Scientist: Which surface of the target does this nanobody cover?

Colleague: A helical face of a MazG-like family protein from Carboxydocella, with nonpolar side chains flanked by charged ones. Every structure and outcome here is computed, with no binder made or measured.

Scientist: The target sequence is: MNKEDLLNETMASLAEYLPKLIAGCQKIAEQFHTADEASAMQLLPAAIEGLEWVITAVSELQKFGLLTEIDPSKLTMHFSELESALANRDYILLGDLLEYEIVPVLEEWLDN

The starting nanobody is: EVQLVESGGGLVQAGGSLRLSCVASGIGSGIYDVAWYRQPPGNERDWVATIGIGSTSYADSVKGRFTVSRDNAKNTLYLQMNSLEPEDTATYYCWDIFGDIWGQGTLVTVSS

Computed backbone of the complex, before any changes:
């Protein structure tokens, strides 16, 4: 696969996946906030993988001058608190982080 | 809403092969984070494999024998099952992780 095809495929995947990841994060946050922690914990690993993938995809595209107005650190800055909340089983905080910190960043990225 | 429909189940002799399909339909139905689960008769659902946005993973019991793949043009996830054993007998389900939507299941019976 040549470089141009890889860039196009990554842009297309990012555009299609972001709305799904946002919806997933919102659903997980609602599950945490309504004490359905078992359901939330079942979905959370896929969402974390998705967040990591989106950061990697954005960073890769930026190497070629695309998406230069997006700042990946606005998303990654929340990862240590997510990890800590998970370790502490602070489910309300996990929901808050997803809904009020993570989702708004992803929504901003979607508009690009 | 997303709908998932599994197909391809049936009766097969031990050592044989079978390919299951999971067709997704509805708004936002792209195949990005979908898992295969199976429920042996009288038992709980067991994870089989996941096709995620950035990776594919398998349960230890099926590694090397089962392969997931997708056809985005047909919005279909496949589970190729080779070297089938009687313990693979189960109803197989696909699960849209972020939508929390399950298919109806397709029965696989492996005779000894």
């Amino acid at each position: 696969m040549n470089k141009e095809d890889l860039l196009n495929e990554t842009m297309a995947s990012l555009a299609e996946y972001l709305p799904k990841l946002i919806a997933g994060c919102q659903k997980i946050a609602e599950q945490f906030h309504t004490a359905d922690e078992a359901s939330a914990m079942q979905l959370l690993p896929a969402a974390i993988e998705g967040l990591e993938w989106v950061i990697t995809a954005v960073s890769e595209l930026q190497k070629f001058g695309l998406l230069t107005e997006i700042d990946p650190s606005k998303l990654t800055m929340h990862f240590s608190e997510l990890e800590s909340a998970l370790a502490n089983r602070d489910y309300i905080l996990l929901g808050d982080l997803l809904e009020y910190e993570i989702v708004p960043v992803l929504e901003e990225w979607l508009d690009n | 809403e997303v709908q998932l429909v599994e197909s391809g189940g049936g009766l097969v002799q031990a050592g044989g092969s079978l390919r299951l399909s999971c067709v997704a339909s509805g708004i936002g139905s792209g195949i990005y984070d979908v898992a295969w689960y199976r429920q042996p008769p009288g038992n709980e659902r067991d994870w089989v494999a996941t096709i995620g946005i950035g990776s594919t993973s398998y349960a230890d019991s099926v590694k090397g024998r089962f392969t997931v793949s997708r056809d985005n043009a047909k919005n279909t996830l496949y589970l190729q099952m080779n070297s089938l054993e009687p313990e693979d007998t189960a109803t197989y389900y696909c699960w849209d992780i972020f939508g929390d939507i399950w298919g109806q299941g397709t029965l696989v019976t492996v005779s000894s």

Numbering is sequential along each chain, not by an antibody scheme. What about the binder mutations Tyr32Gly, Ile53Thr and Gly54Glu together?

Colleague: Tyr32, in CDR1, hydrogen-bonds to target Glu16 and lies against Tyr17 and Lys20. In CDR2, Ile53 rests on target Tyr17 and Trp53, and Gly54 grazes Glu49 and Trp53. The mutant is predicted to bind far worse, with no reliable pose. Lost packing or an acid beside Glu49 could be responsible.

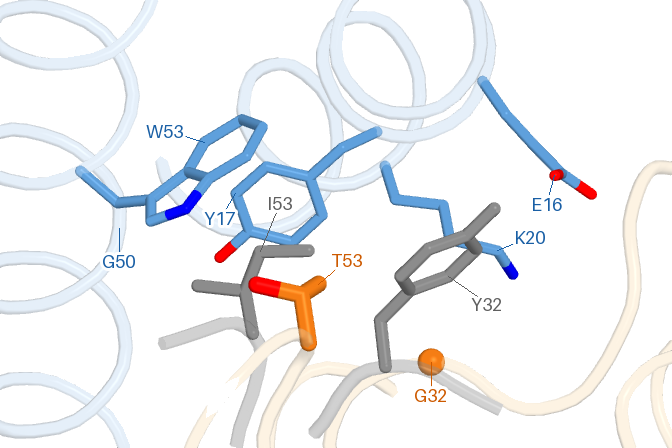
Ile53Thr and Tyr32Gly overlaid on the earlier pose near target Glu16, Tyr17 and Trp53, with old side chains gray, new ones orange and target residues blue. The close-ups each come from a single predicted structure, whose polar contacts are dashed; the text goes by what most predictions agree on, which may be fewer bonds.

Scientist: And Asp33Asn?

Colleague: Asp33 hydrogen-bonds to and packs against target Tyr17, near the like-charged Glu49. Computed binding goes down. Asn keeps the bond but loses the packing, which may matter more than relieving the repulsion.

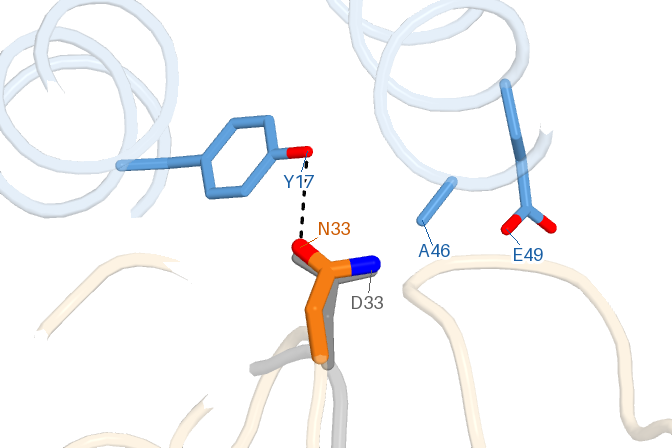
Asp33Asn with target Tyr17, Ala46 and Glu49.

Scientist: What does Phe98Leu do in CDR3?

Colleague: Phe98 sits against target Tyr17, Leu21, Gly24, Ala46 and Ala47. Predicted affinity is higher, making this the best design so far. Leu keeps those partners, while binder Asp33 gains target Ala46 and binder Asp100 gains Leu43. The smaller side chain probably lets the loops settle closer.

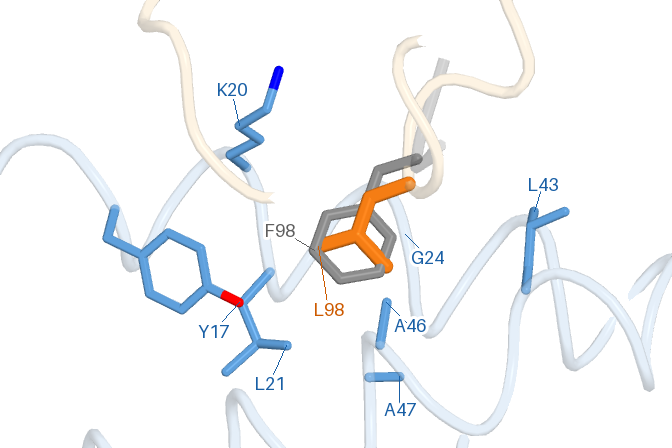
Phe98Leu amid target Tyr17, Leu21, Gly24, Ala46 and Ala47.

Scientist: Building on that, Leu98Ile, Gly99Thr and Asp100Tyr?

Colleague: Leu98 fills that nonpolar patch, Gly99 brushes target Lys27, and Asp100 leans on Lys27 and Leu43. The calculation strongly disfavors the mutant and finds no dependable pose. Added branching and bulk may crowd the loop.

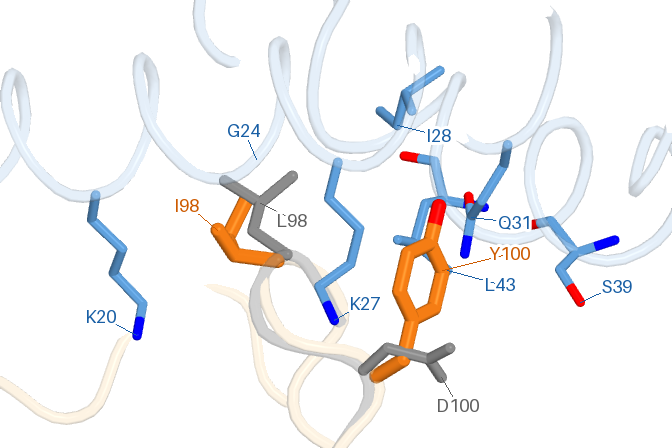
Leu98Ile and Asp100Tyr overlaid on the earlier pose near target Gly24, Lys27 and Leu43.

Scientist: How about Tyr32Asn?

Colleague: Tyr32 still meets target Glu16, Tyr17 and Lys20. Computed binding is about unchanged, so Tyr stays. Asn gives up those side-chain contacts, but new backbone hydrogen bonds, from it to target Lys20 and from binder Gly99 to Lys27, may compensate.

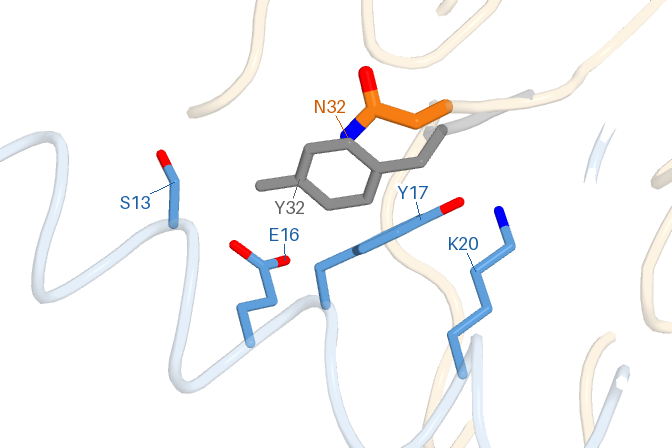
Tyr32Asn beside target Glu16, Tyr17 and Lys20.

Scientist: Suppose we combine Gly30Asn, Gly52Leu and Gly54Ala.

Colleague: These glycines make only glancing contact: Gly30 with target Glu16 and Lys20, Gly52 with Glu49, and Gly54 with Glu49 and Trp53. The mutant is superior by the score and becomes the best design so far. Asn30 hydrogen-bonds to target Lys20, Leu52 covers Ala46 and Glu49, and Ala54 touches Trp53 and bonds to Glu49 through its backbone. Filling gaps plausibly helps, though no single mutation can take the credit.

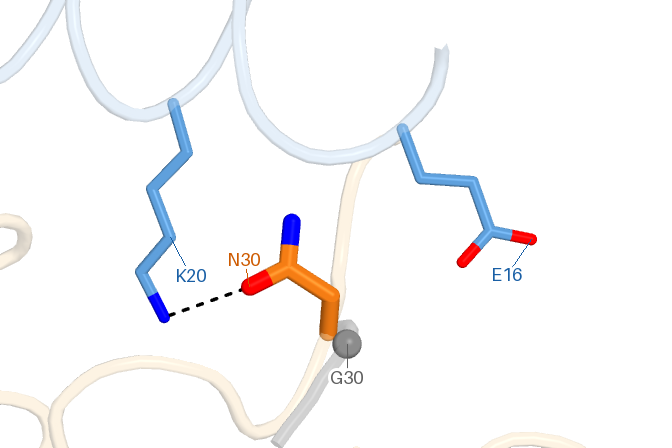
Gly30Asn next to target Glu16 and Lys20.

Scientist: Then Ser29Ala, Val34Ala and Gly99Ser?

Colleague: Ser29 and Val34 have no lasting target contact, and Gly99 just skims target Lys27. Computed binding goes up, so all three join the best design so far. Their own contacts hardly change. Binder Gly28 gains a backbone bond to target Lys20, while Asn30 and Tyr32 lose some contacts there, so the contacts don't explain the gain.

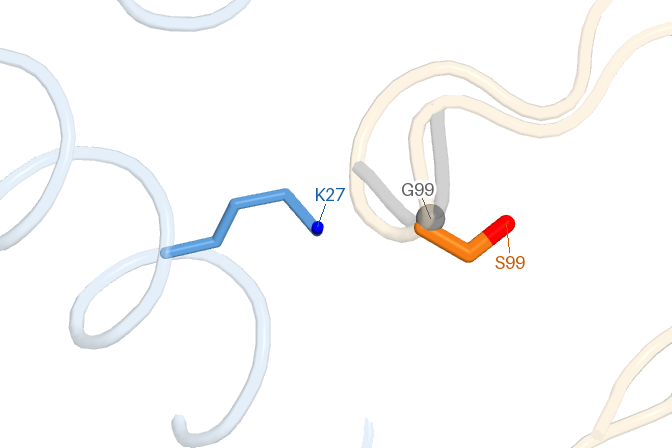
Gly99Ser near target Lys27.

Scientist: What happens with Ile97Gln?

Colleague: Ile97 nestles against target Leu43 and Ala46. Predicted affinity is much lower. Gln keeps Ala46 and hydrogen-bonds to the backbone of target Gln42, but loses Leu43. A polar bond seems a poor trade for that hydrophobic contact.

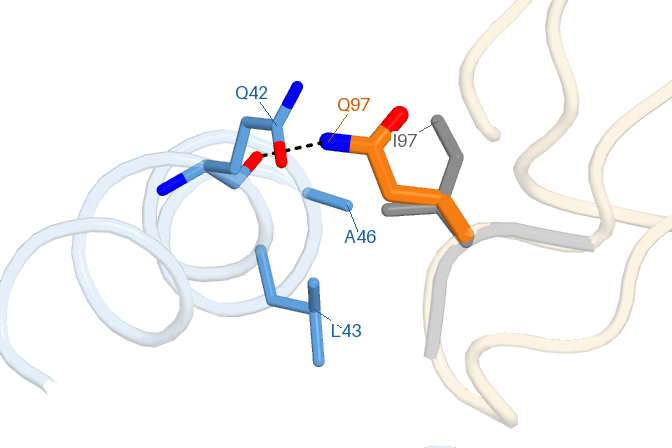
Ile97Gln with target Gln42, Leu43 and Ala46.

Scientist: And Asp33Asn with Ile53Phe and Asp100Asn?

Colleague: Asp33 touches target Tyr17 and Ala46, Ile53 touches Tyr17, Glu49 and Trp53, and Asp100 touches Lys27 and Leu43. The mutant is far inferior by the score, and its placement is uncertain. Asp33Asn is already unfavorable alone, and Phe may be too bulky.

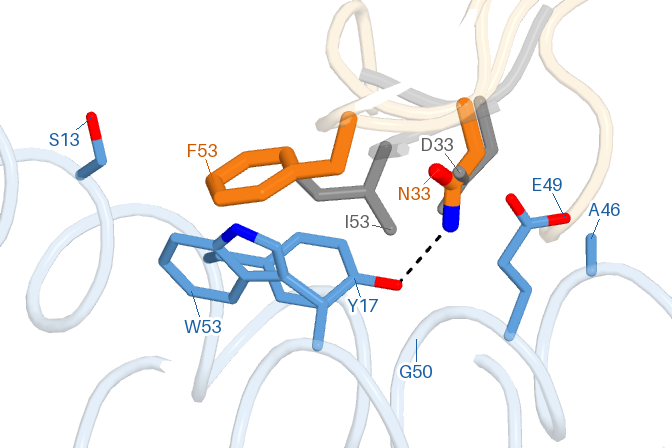
Ile53Phe and Asp33Asn near target Tyr17, Glu49 and Trp53.

Scientist: What of Ile53Val, Ala54Val and Ser99Lys?

Colleague: Ile53 spans target Tyr17 and Trp53, Ala54 bonds to Glu49, and Ser99 brushes Lys27. Computed binding drops sharply, leaving no trustworthy pose. The valines may fit poorly, and Lys99 could repel target Lys27.

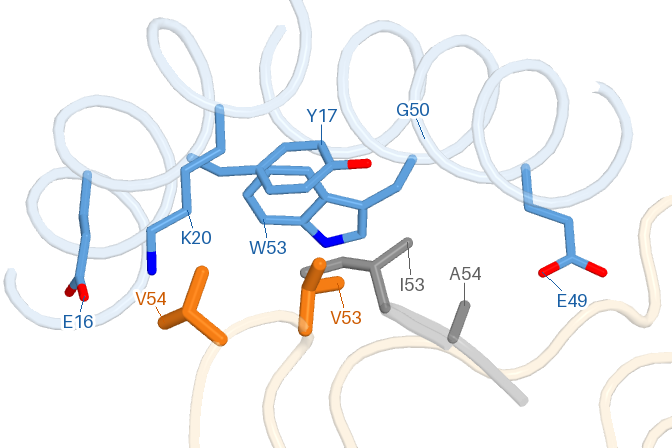
Ile53Val and Ala54Val near target Tyr17, Glu49 and Trp53.

Scientist: Consider Tyr32Phe, Leu98Phe and Ser99Gly.

Colleague: Tyr32 bonds to target Glu16, Leu98 covers Leu21, Gly24, Ala46 and Ala47, and Ser99 is just within reach of Lys27. This mutant is predicted to bind worse. Phe32 still packs but lacks the hydrogen bond. Phe98 adds target Tyr17, yet binder Ile97 loses Ala46, and Asp100 loses Lys27 and Leu43. The ring may push its neighbors away.

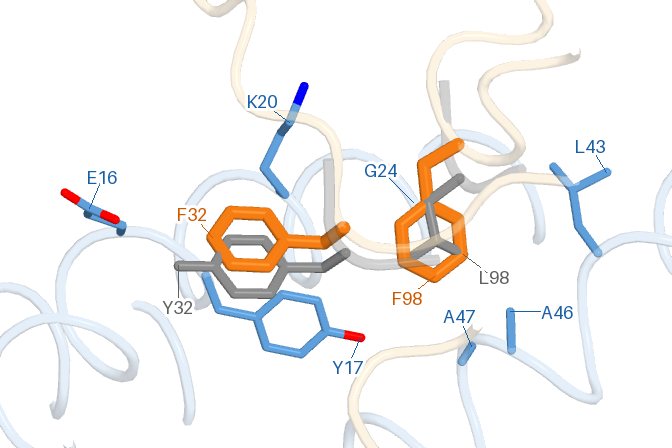
Leu98Phe and Tyr32Phe with target Glu16, Tyr17, Gly24 and Ala46.

Scientist: Leu52Arg, Ile53Leu and Asp100Gly?

Colleague: Leu52 lies on target Ala46 and Glu49, Ile53 on Tyr17, Glu49 and Trp53, and Asp100 on Lys27 and Leu43. Predicted affinity is far lower, without a credible pose. Arg could in principle pair with Glu49, but disturbed packing in both loops may outweigh that.

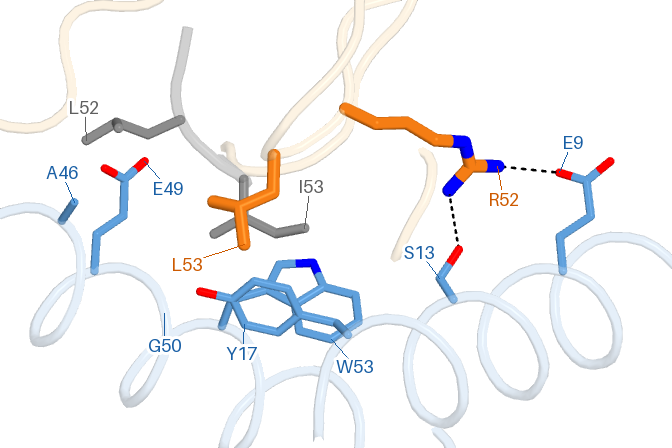
Ile53Leu and Leu52Arg near target Tyr17, Glu49 and Trp53.

Scientist: How do Leu52Phe, Asp96Ser and Leu98Phe fare?

Colleague: Both leucines contact target Ala46, and Asp96 forms a salt bridge with target Lys20. The mutant is heavily disfavored by the calculation. Both rings keep the old contacts, and Phe52 adds target Pro45. However, Ser96 loses the bridge, and binder Gly28 and Asn30 lose their backbone bonds to Lys20. Releasing that lysine is a likely contributor.

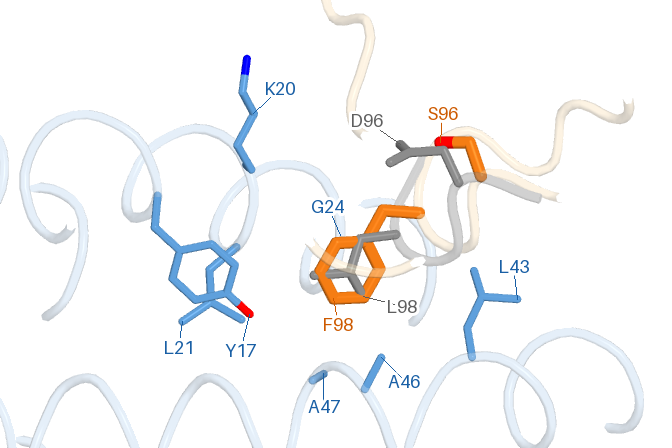
Leu98Phe and Asp96Ser with target Lys20, Leu21 and Ala46.

Scientist: And Leu98Pro alone?

Colleague: Leu98 occupies the patch around target Leu21 and Gly24. Computed binding goes down steeply, and no convincing pose emerges. Proline is shorter and constrains the backbone, so it probably underfills the site or distorts CDR3.

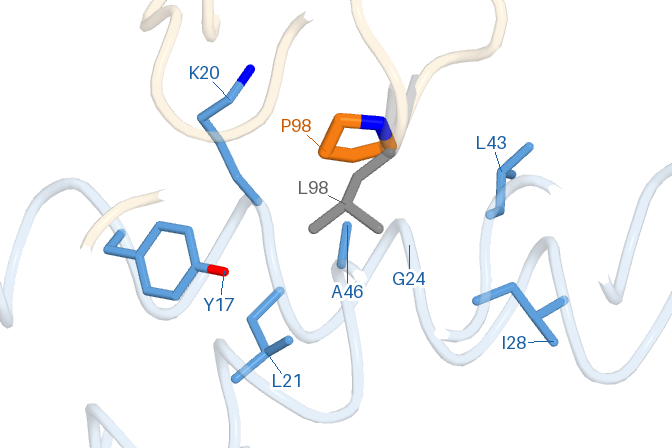
Leu98Pro overlaid on the earlier pose near target Leu21, Gly24 and Ala46.

Scientist: What about Tyr32Thr, Ala54Asp and Ile97Val?

Colleague: Tyr32 contacts target Glu16 and Tyr17, Ala54 contacts Glu49, and Ile97 contacts Leu43 and Ala46. The mutant is much inferior by the score, with its pose unresolved. Asp54 may repel Glu49, and Val97 offers less hydrophobic surface.

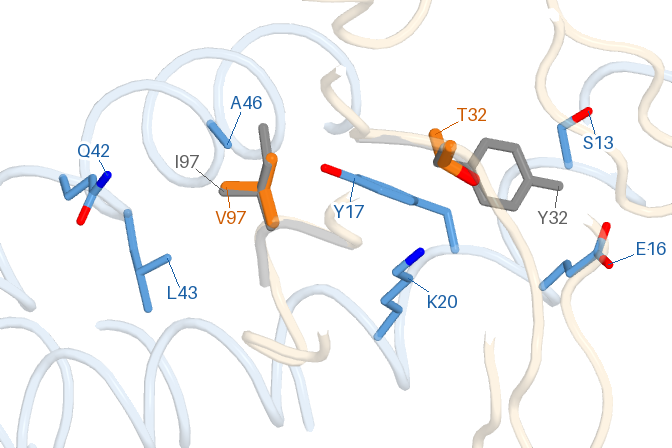
Tyr32Thr and Ile97Val near target Glu16, Tyr17 and Leu43.

Scientist: And Asp33Thr, Leu52Tyr and Ile53Lys?

Colleague: Asp33 bonds to target Tyr17, while Leu52 and Ile53 cover Ala46, Glu49, Tyr17 and Trp53 between them. It is predicted to bind much worse and cannot be placed reliably. A charge between the target's aromatic rings may be costly, though the three effects can't be separated.

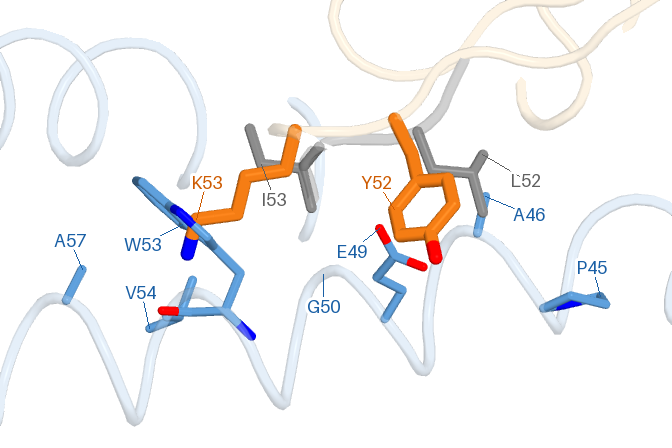
Leu52Tyr and Ile53Lys overlaid on the earlier pose near target Ala46, Glu49 and Trp53.

Scientist: So which design is best overall?

Colleague: The one carrying Ser29Ala, Gly30Asn, Val34Ala, Gly52Leu, Gly54Ala, Phe98Leu and Gly99Ser. It is predicted to bind far better than the start, with a confidently modelled interface.

Its sequence is: EVQLVESGGGLVQAGGSLRLSCVASGIGANIYDAAWYRQPPGNERDWVATILIASTSYADSVKGRFTVSRDNAKNTLYLQMNSLEPEDTATYYCWDILSDIWGQGTLVTVSS

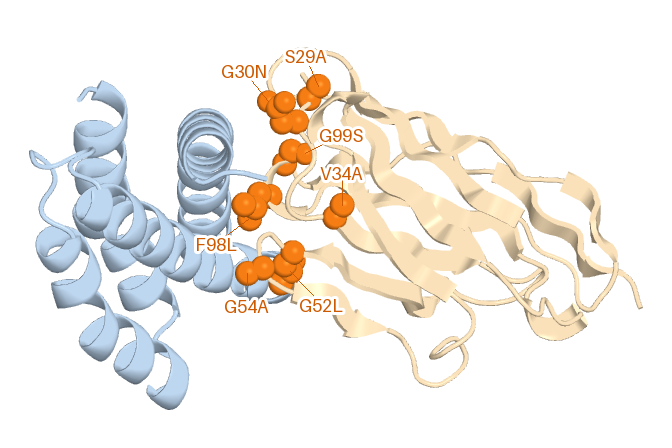
The final complex, with the target pale blue, the binder pale orange and side chains that differ from the start as orange spheres.

Scientist: What does this target want from a binder?

Colleague: The predictions favor aliphatic side chains on its nonpolar center: Leu98 against target Leu21 and Gly24, and Ile97 against Leu43 and Ala46. They also favor Asp33 at target Tyr17, while position 32 accepts Tyr or Asn. On evidence from combined mutations only, they favor Leu52, Ile53 and a small Ala54 around target Glu49 and Trp53, Asp96 and CDR1 backbone bonds holding Lys20, and Asp100 beside Lys27. They argue against Phe or Pro at 98, Gln at 97 and Asn at 33, and more tentatively against an acid at 54 or any replacement for Ile53.